Designing an antibody Fv against a Cytophagales CaMKII association-domain protein

Our target is a Cytophagales protein with a calcium/calmodulin-dependent protein kinase II association domain, possibly shown only in part: MKIVLLGVAVWLGTVTGSLAQSDQEAIKQVLRDETEGFFKRDKARWAGAWAHKPYVHFAANLYGGDFMLIKGWNNLEKQFANQFKSSKLTDKVTVQNANYTIHQNGSMAFVTYDQTLLDSHGKTTSKESRVLEKLDGRWKIINVVALTNLKDFGLAQQAK

Our starting binder is this antibody Fv: VH: EVQLQQSGVELVRAGSSVKMSCKASGYTFIFSQFNWVKQRPGQGLEWIGYNNYVTGSAAYNEKFKGKTTLTVDKSSSTAYMQLRSLTSEDSAVYFCARLDYDGSPFFKTYWGQGTTLTVSS VL: DIQMTQIPSSLSASLGDRVSISCRASQDIYNHLNWYQQKPDGTIKLLIYFAKFLSSGVPSRFSGSGSGTDYSLTISNLEQEDIATYFCQQLLSRPYTFGGGTKLEIK

The predicted pose of the binder on its target:
Amino acid sequence: MKIVLLGVAVWLGTVTGSLAQSDQEAIKQVLRDETEGFFKRDKARWAGAWAHKPYVHFAANLYGGDFMLIKGWNNLEKQFANQFKSSKLTDKVTVQNANYTIHQNGSMAFVTYDQTLLDSHGKTTSKESRVLEKLDGRWKIINVVALTNLKDFGLAQQAK
Amino acid sequence: EVQLQQSGVELVRAGSSVKMSCKASGYTFIFSQFNWVKQRPGQGLEWIGYNNYVTGSAAYNEKFKGKTTLTVDKSSSTAYMQLRSLTSEDSAVYFCARLDYDGSPFFKTYWGQGTTLTVSS
Amino acid sequence: DIQMTQIPSSLSASLGDRVSISCRASQDIYNHLNWYQQKPDGTIKLLIYFAKFLSSGVPSRFSGSGSGTDYSLTISNLEQEDIATYFCQQLLSRPYTFGGGTKLEIK
């Protein structure tokens, strides 16, 4: 099969590069789907980004200096259930991911990136670490570490 | 809308214990803290501590550590505060206040109506 | 511990006045500050969160301002229902300390 994309032909080197680039774009989209689904309260989109496996892992810093750790899809879905019960969105959140580093090895990918969340209150930044696994031809999240810069909220006041 | 309903007035003897409750209606964000606040008659507000909703873990003001035990029952969205070894210094109104992150760590707070505790000798 | 100094401790003003209440933190709190109103019957509600954002259902005559260590609550066009005690609270670092309160009375 030959794919012509703005003068790009599919060769051994280009095919490898095009497939690697396609995987990277698919990975980035899964990462956006997880975060955008969460904030838009779109459970299907959020859940579709995750592997539904007992070995998934979510970790985040909490306000007040505590940490949250959730192991397993069933626990993660249960703990997050209330996020998706809102009948109305009261604020729009724009998700901006940047500065990706993607290390792919076969069906596994380790990704770090910067995340900015923008809403009517200003911006919130975090350092994100994600692990994904390719399952049945689709990339799925298996690990999240989200480290939010809690002092950014002083800077967010300047946006209004 | 989130509403916090606290348990009723308590009149108890010195030396005993009391456990009061704070029930949330509506939904609870995964990033919620159930805070407790003391107000003695004619006095200001004093922060006691909180439970993290998702973990159930508690954090205490050192001043109240040893005096209080804070717990949460996620299935009923109810926070509890137990006060022990009661003295007249514990006579106060006790408020619960739920601190929510509304998609960002901006601290919307919902207050209960308060529980009046009177400790008699 | 972060100390919160609130002034004045009491305030007497006329209907229609503009009043301001000051809250000073012992260190930078990065706008992690809420303002509360306690009515004479003892009920408490949130007025302002994150130093400047108006809570749902709060009249626009209430406003919050400030940064760093210095924060203010302003009530413009004072109304009878504004008779209350007002508290600030910092939420940056445990223990989450309150200001001493400002009792507002109408002349």

I label the binder's residues HC for heavy chain and LC for light chain, numbered sequentially along each. Residues without a chain label belong to the target.

Let's look at the site. A loop carrying Y63 and G64 sits beside the acidic D66, while F38, L62, M68 and F80 offer hydrophobic surface. The first HC loop meets the helix bearing N82 and Q83, and LC aromatic rings reach H121, K151 and F153. All the structures here are modelled, and every binding outcome is a prediction drawn from them, not a measurement. We compare each mutant with the best design so far, which I call the parent sequence.

1. We begin with HC Y27→W in CDR-H1, where the tyrosine rests against S86. In silico, this change should not appreciably alter affinity. The tryptophan lies along N82 and Q83 and hydrogen bonds to the N82 backbone, while HC F29 gains contact with Q83. This looks like an even trade, and we keep the tyrosine.

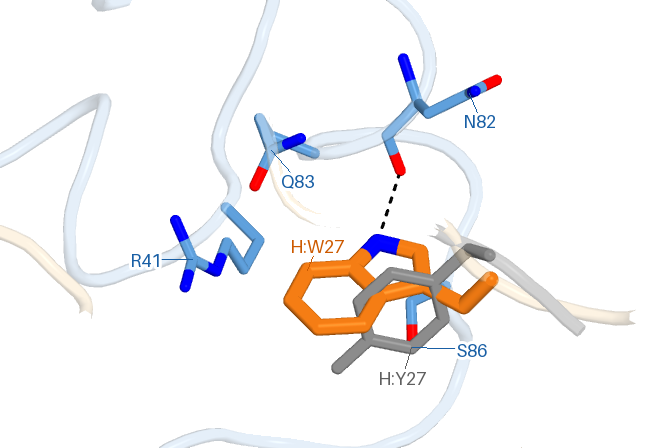
HC Y27→W near R41, N82, Q83 and S86, with the old side chain gray, the new one orange and target residues blue. These views use one predicted model apiece and draw its polar contacts as dashes; the discussion ignores those that don't recur across predictions.

2. LC R94, in CDR-L3, forms a salt bridge with D66 and a hydrogen bond to the G64 backbone. We assess the LC R94→A mutant, and its predicted binding is weaker than that of the parent sequence. Alanine makes no lasting contact, probably because it has neither the reach nor the charge to engage D66.

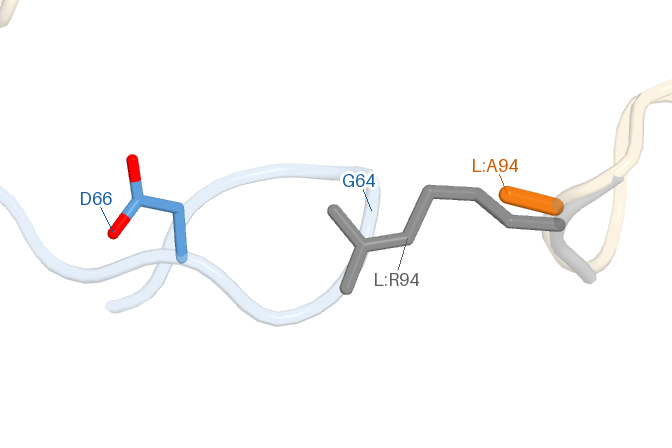
LC R94→A beside target residues G64 and D66.

3. Now the change is LC R94→M, replacing the same partner of G64 and D66 with a long, neutral side chain. What follows is a predicted impairment of binding. The model finds no reliable pose, so I cannot describe new contacts. Length alone seems insufficient without arginine's charged, hydrogen-bonding tip, and the arginine stays.

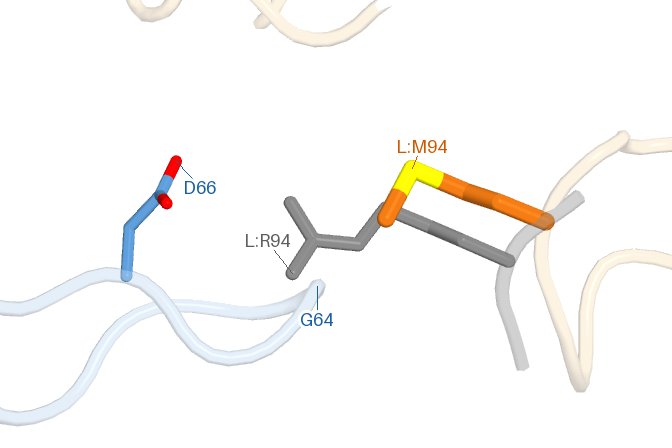
LC R94→M with target residues G64 and D66.

4. This mutant combines HC Q33→H in CDR-H1 with HC Y101→W in CDR-H3. Both original residues hydrogen bond to the Y63 backbone, and the tyrosine also leans on Y63. By computation, the pair should leave affinity about where it is. The histidine only grazes L62 and Y63, the tryptophan meets L62, and LC R94 loses its bond to G64. New contacts from HC F29 and HC I30 to Q83 may compensate, but we cannot separate the changes, and neither is kept.

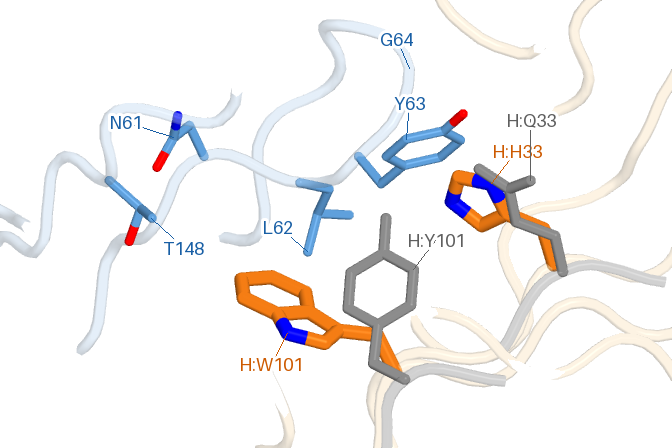
HC Q33→H and HC Y101→W around target residues L62, Y63 and G64.

5. HC F31, in CDR-H1, nestles among F38, L62 and M68. Here we assess HC F31→Y, whose modelled binding is on par with that of the parent sequence. Tyrosine keeps L62 and M68 but not F38, and HC T28 loses its backbone bond to N82. A hydroxyl apparently adds little on this hydrophobic patch, so phenylalanine remains.

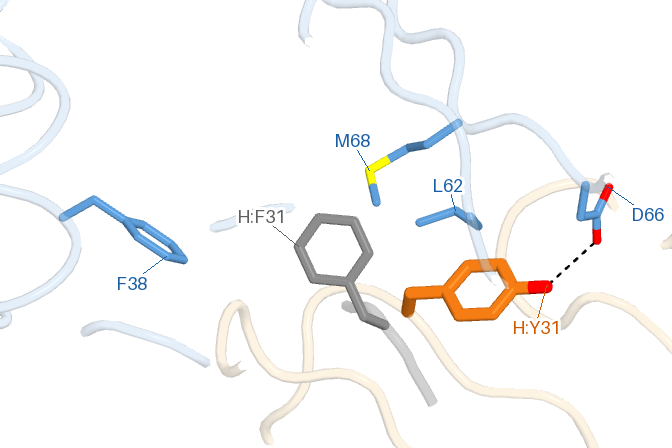
HC F31→Y among target residues F38, L62, D66 and M68.

6. In CDR-H2 we make HC N52→D, changing an asparagine that hydrogen bonds to D66. The expected result is impaired binding. No dependable pose emerges, but chemistry suggests a reason: aspartate removes a hydrogen-bond donor and puts a negative charge next to the negative D66. We keep asparagine.

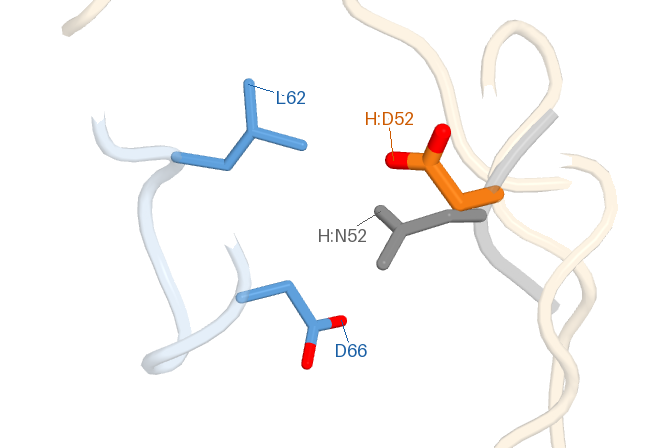
HC N52→D beside target residues L62 and D66.

7. Next is HC F106→Y in CDR-H3, where phenylalanine touches H121 and F153. In silico, this change should raise affinity. Curiously, the tyrosine has no consistent target contact in this model. The gains appear in CDR-H1, where HC F29 and HC I30 settle against Q83, and the HC I30 backbone hydrogen bonds to it. The local contacts do not explain the improvement, which may be indirect. This mutant becomes the parent sequence.

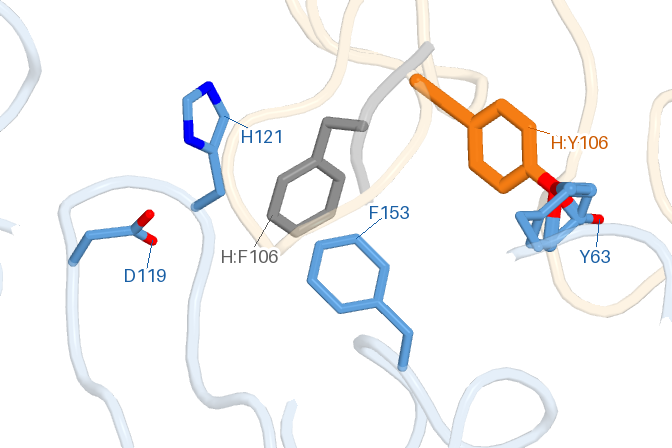
HC F106→Y with target residues Y63, D119, H121 and F153.

8. LC Y96, in CDR-L3, only brushes Y63 and G64. The mutant to assess is LC Y96→W, and its predicted binding is stronger than that of the parent sequence. Tryptophan sits firmly against both residues, plausibly because its larger ring fills spare room. Elsewhere, HC F29 reaches S86, HC N52 meets L62, and LC H32 hydrogen bonds to the L150 backbone. We carry this change forward.

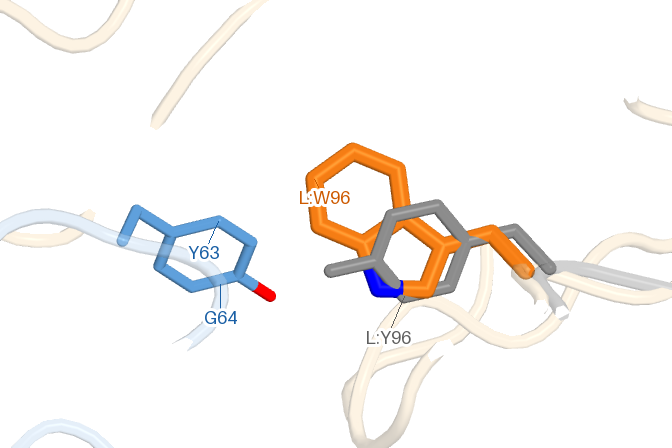
LC Y96→W beside target residues Y63 and G64.

9. The binder now takes LC Y49→F, at a framework tyrosine that lies against H121 and hydrogen bonds to it. What follows is a large predicted impairment. The ring still touches H121, but the hydrogen bond goes, as do the contacts of HC F29 with S86, HC N52 with L62 and HC K74 with Q79. With losses so scattered, we cannot assign the whole drop to the H121 bond. The change is not kept.

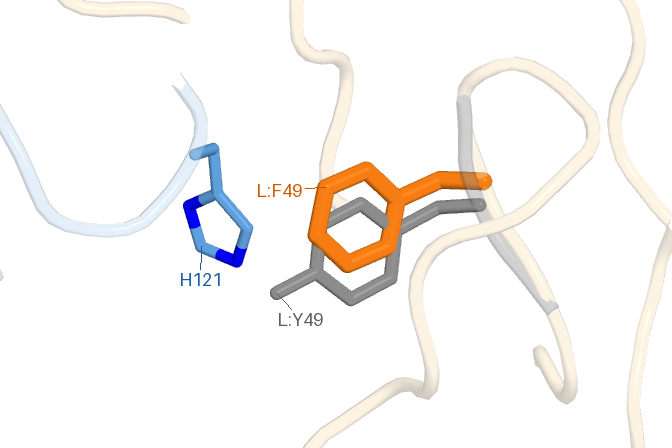
LC Y49→F beside target residue H121.

10. Here HC D100→G in CDR-H3 accompanies LC F53→Y in CDR-L2. The aspartate has no stable target contact, and the phenylalanine touches H121. In the model, these changes should lower affinity sharply. Glycine makes no stable contact either, the tyrosine meets G154, and the pose shifts, costing CDR-H1 contacts with N82, K85 and S86. A looser loop or the added hydroxyl could be responsible, and we keep neither change.

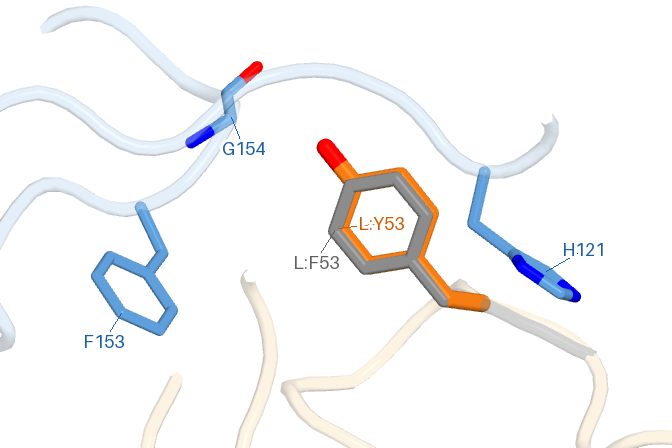
LC F53→Y near target residues H121, F153 and G154, with the old binder laid onto the new pose.

11. In the current parent sequence, HC Y106 rests against D119 and H121. We assess HC Y106→G, and its computed binding is far weaker. Glycine only skims Y63 and F153, HC P105 meets H121, and CDR-H1 gives up contacts with N82, K85 and S86 while HC Y27 engages Q83. I infer that a ring here helps hold CDR-H3 in shape, so the tyrosine stays.

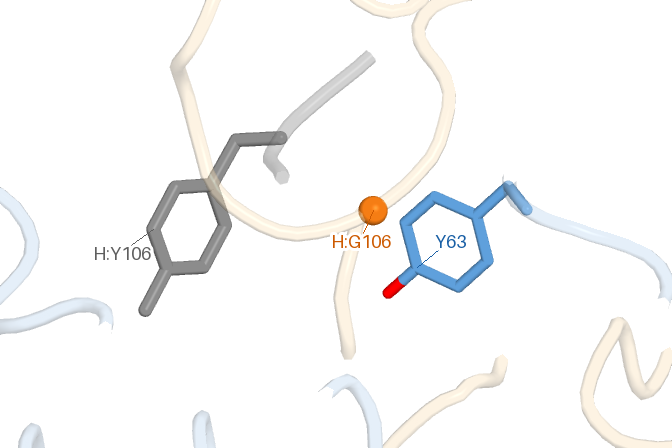
HC Y106→G near target residue Y63, with the old binder superposed on the new pose.

12. We turn to HC Y101→H, at a ring that presses against Y63. The predicted consequence is severely impaired binding. Histidine scarcely reaches Y63, and CDR-H1 loses contacts with N82 and S86. The smaller, more polar ring probably covers this surface less well than tyrosine does. The parent sequence stands.

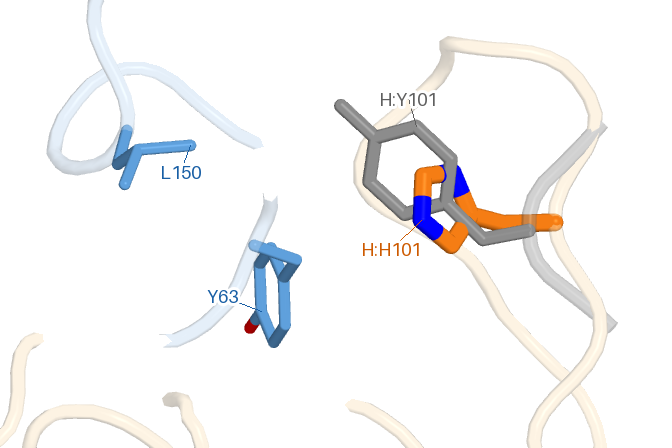
HC Y101→H with target residues Y63 and L150.

13. This mutant pairs HC T28→I with HC F29→L in CDR-H1. The threonine hydrogen bonds to N82 through its backbone, and the phenylalanine touches Q83 and S86. In silico, the pair should raise affinity greatly. Isoleucine preserves the backbone bond, leucine contacts Q83 and L89, and LC H32 gains a hydrogen bond to the K151 backbone. Hydrophobic contact with L89 may help, though neither change can be credited alone. Both enter the parent sequence.

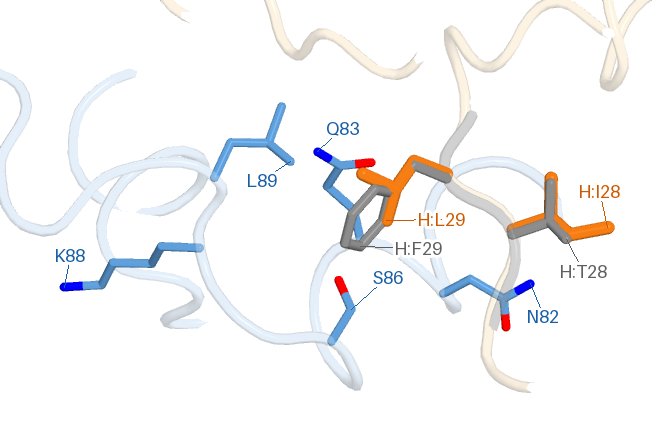
HC T28→I and HC F29→L near target residues N82, Q83, S86 and L89.

14. HC Y50, in CDR-H2, lies against D66 and hydrogen bonds to it. The mutant under study is HC Y50→L, and its predicted binding is much weaker than that of the parent sequence. Leucine has no persistent contact, and LC H32 loses its bond to K151, although HC P105 picks up F153. D66 likely favors a donor that can reach it, and we retain tyrosine.

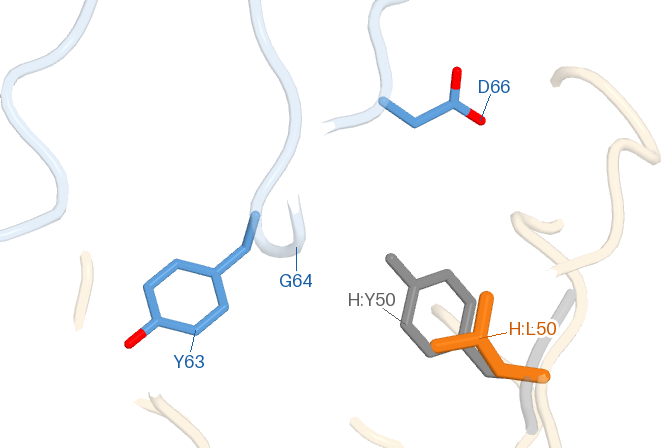
HC Y50→L beside target residues Y63, G64 and D66.

15. The change now is HC Y101→S, where the tyrosine currently touches Y63 and F153 and hydrogen bonds to the Y63 backbone. What follows in the model is impaired binding. Serine holds no regular contact. HC P105 and HC Y106 reach F153, and the latter bonds to the G154 backbone, perhaps partly offsetting the lost ring. We keep tyrosine.

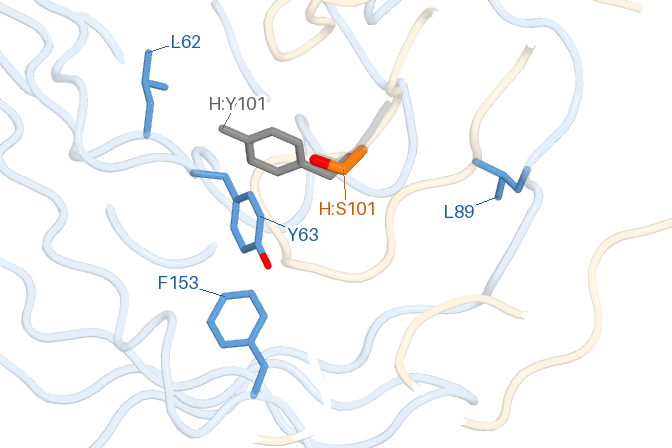
HC Y101→S with target residues L62, Y63, L89 and F153.

16. We revisit LC Y49→F, now alongside HC I28 and HC L29, with the tyrosine still touching and hydrogen bonding to H121. In silico, the change should leave affinity essentially unaltered. Phenylalanine again keeps the ring contact without the bond, but this time nothing is lost elsewhere. The hydroxyl's value seems to depend on the surrounding sequence, and the parent sequence is unchanged.

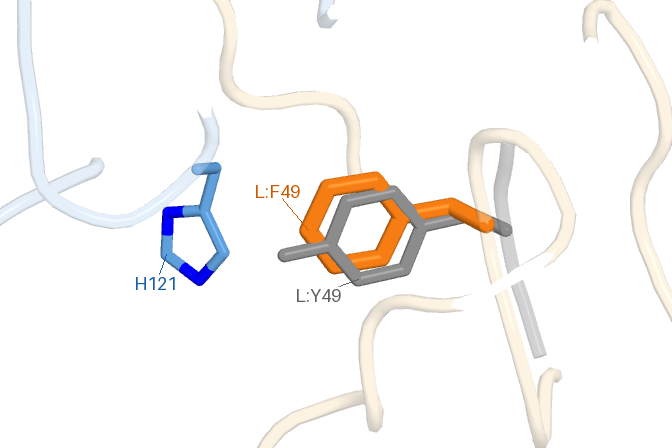
LC Y49→F next to target residue H121.

The best design overall is mutant 13, carrying HC T28→I, HC F29→L, HC F106→Y and LC Y96→W. Its interface is modelled with confidence, and it is predicted to bind far better than the starting Fv.

Here is its sequence: VH: EVQLQQSGVELVRAGSSVKMSCKASGYILIFSQFNWVKQRPGQGLEWIGYNNYVTGSAAYNEKFKGKTTLTVDKSSSTAYMQLRSLTSEDSAVYFCARLDYDGSPYFKTYWGQGTTLTVSS VL: DIQMTQIPSSLSASLGDRVSISCRASQDIYNHLNWYQQKPDGTIKLLIYFAKFLSSGVPSRFSGSGSGTDYSLTISNLEQEDIATYFCQQLLSRPWTFGGGTKLEIK

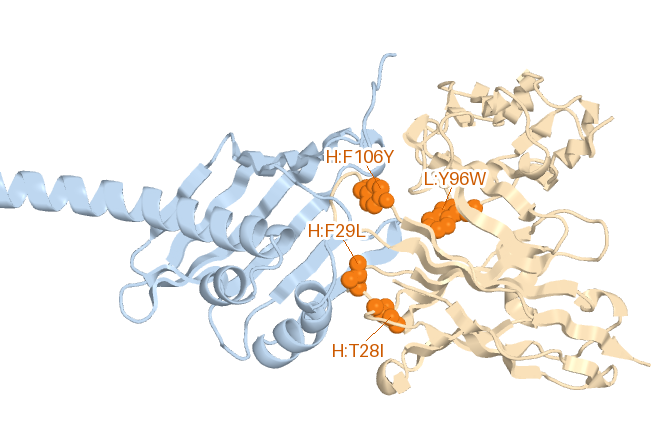
The whole final complex, with the target pale blue, the binder pale orange and side chains that differ from the start as orange spheres.

So what does this target want? Around Y63 and G64, the predictions favor large aromatic rings, with tyrosine at HC 101 and tryptophan at LC 96. At D66, they favor hydrogen-bond donors and positive charge, supplied by HC Y50, HC N52 and LC R94. Along N82, Q83 and L89, they favor the aliphatic pair HC I28 and HC L29, tested only together. Either phenylalanine or tyrosine serves at HC 31 against L62 and M68. Near H121, tyrosine is preferred at HC 106 and is the safer choice at LC 49.

The same predictions advise against an acidic residue facing D66, against removing its polar partners, and against shrinking the rings at HC 101 and HC 106. They also disfavor combining HC D100→G with LC F53→Y.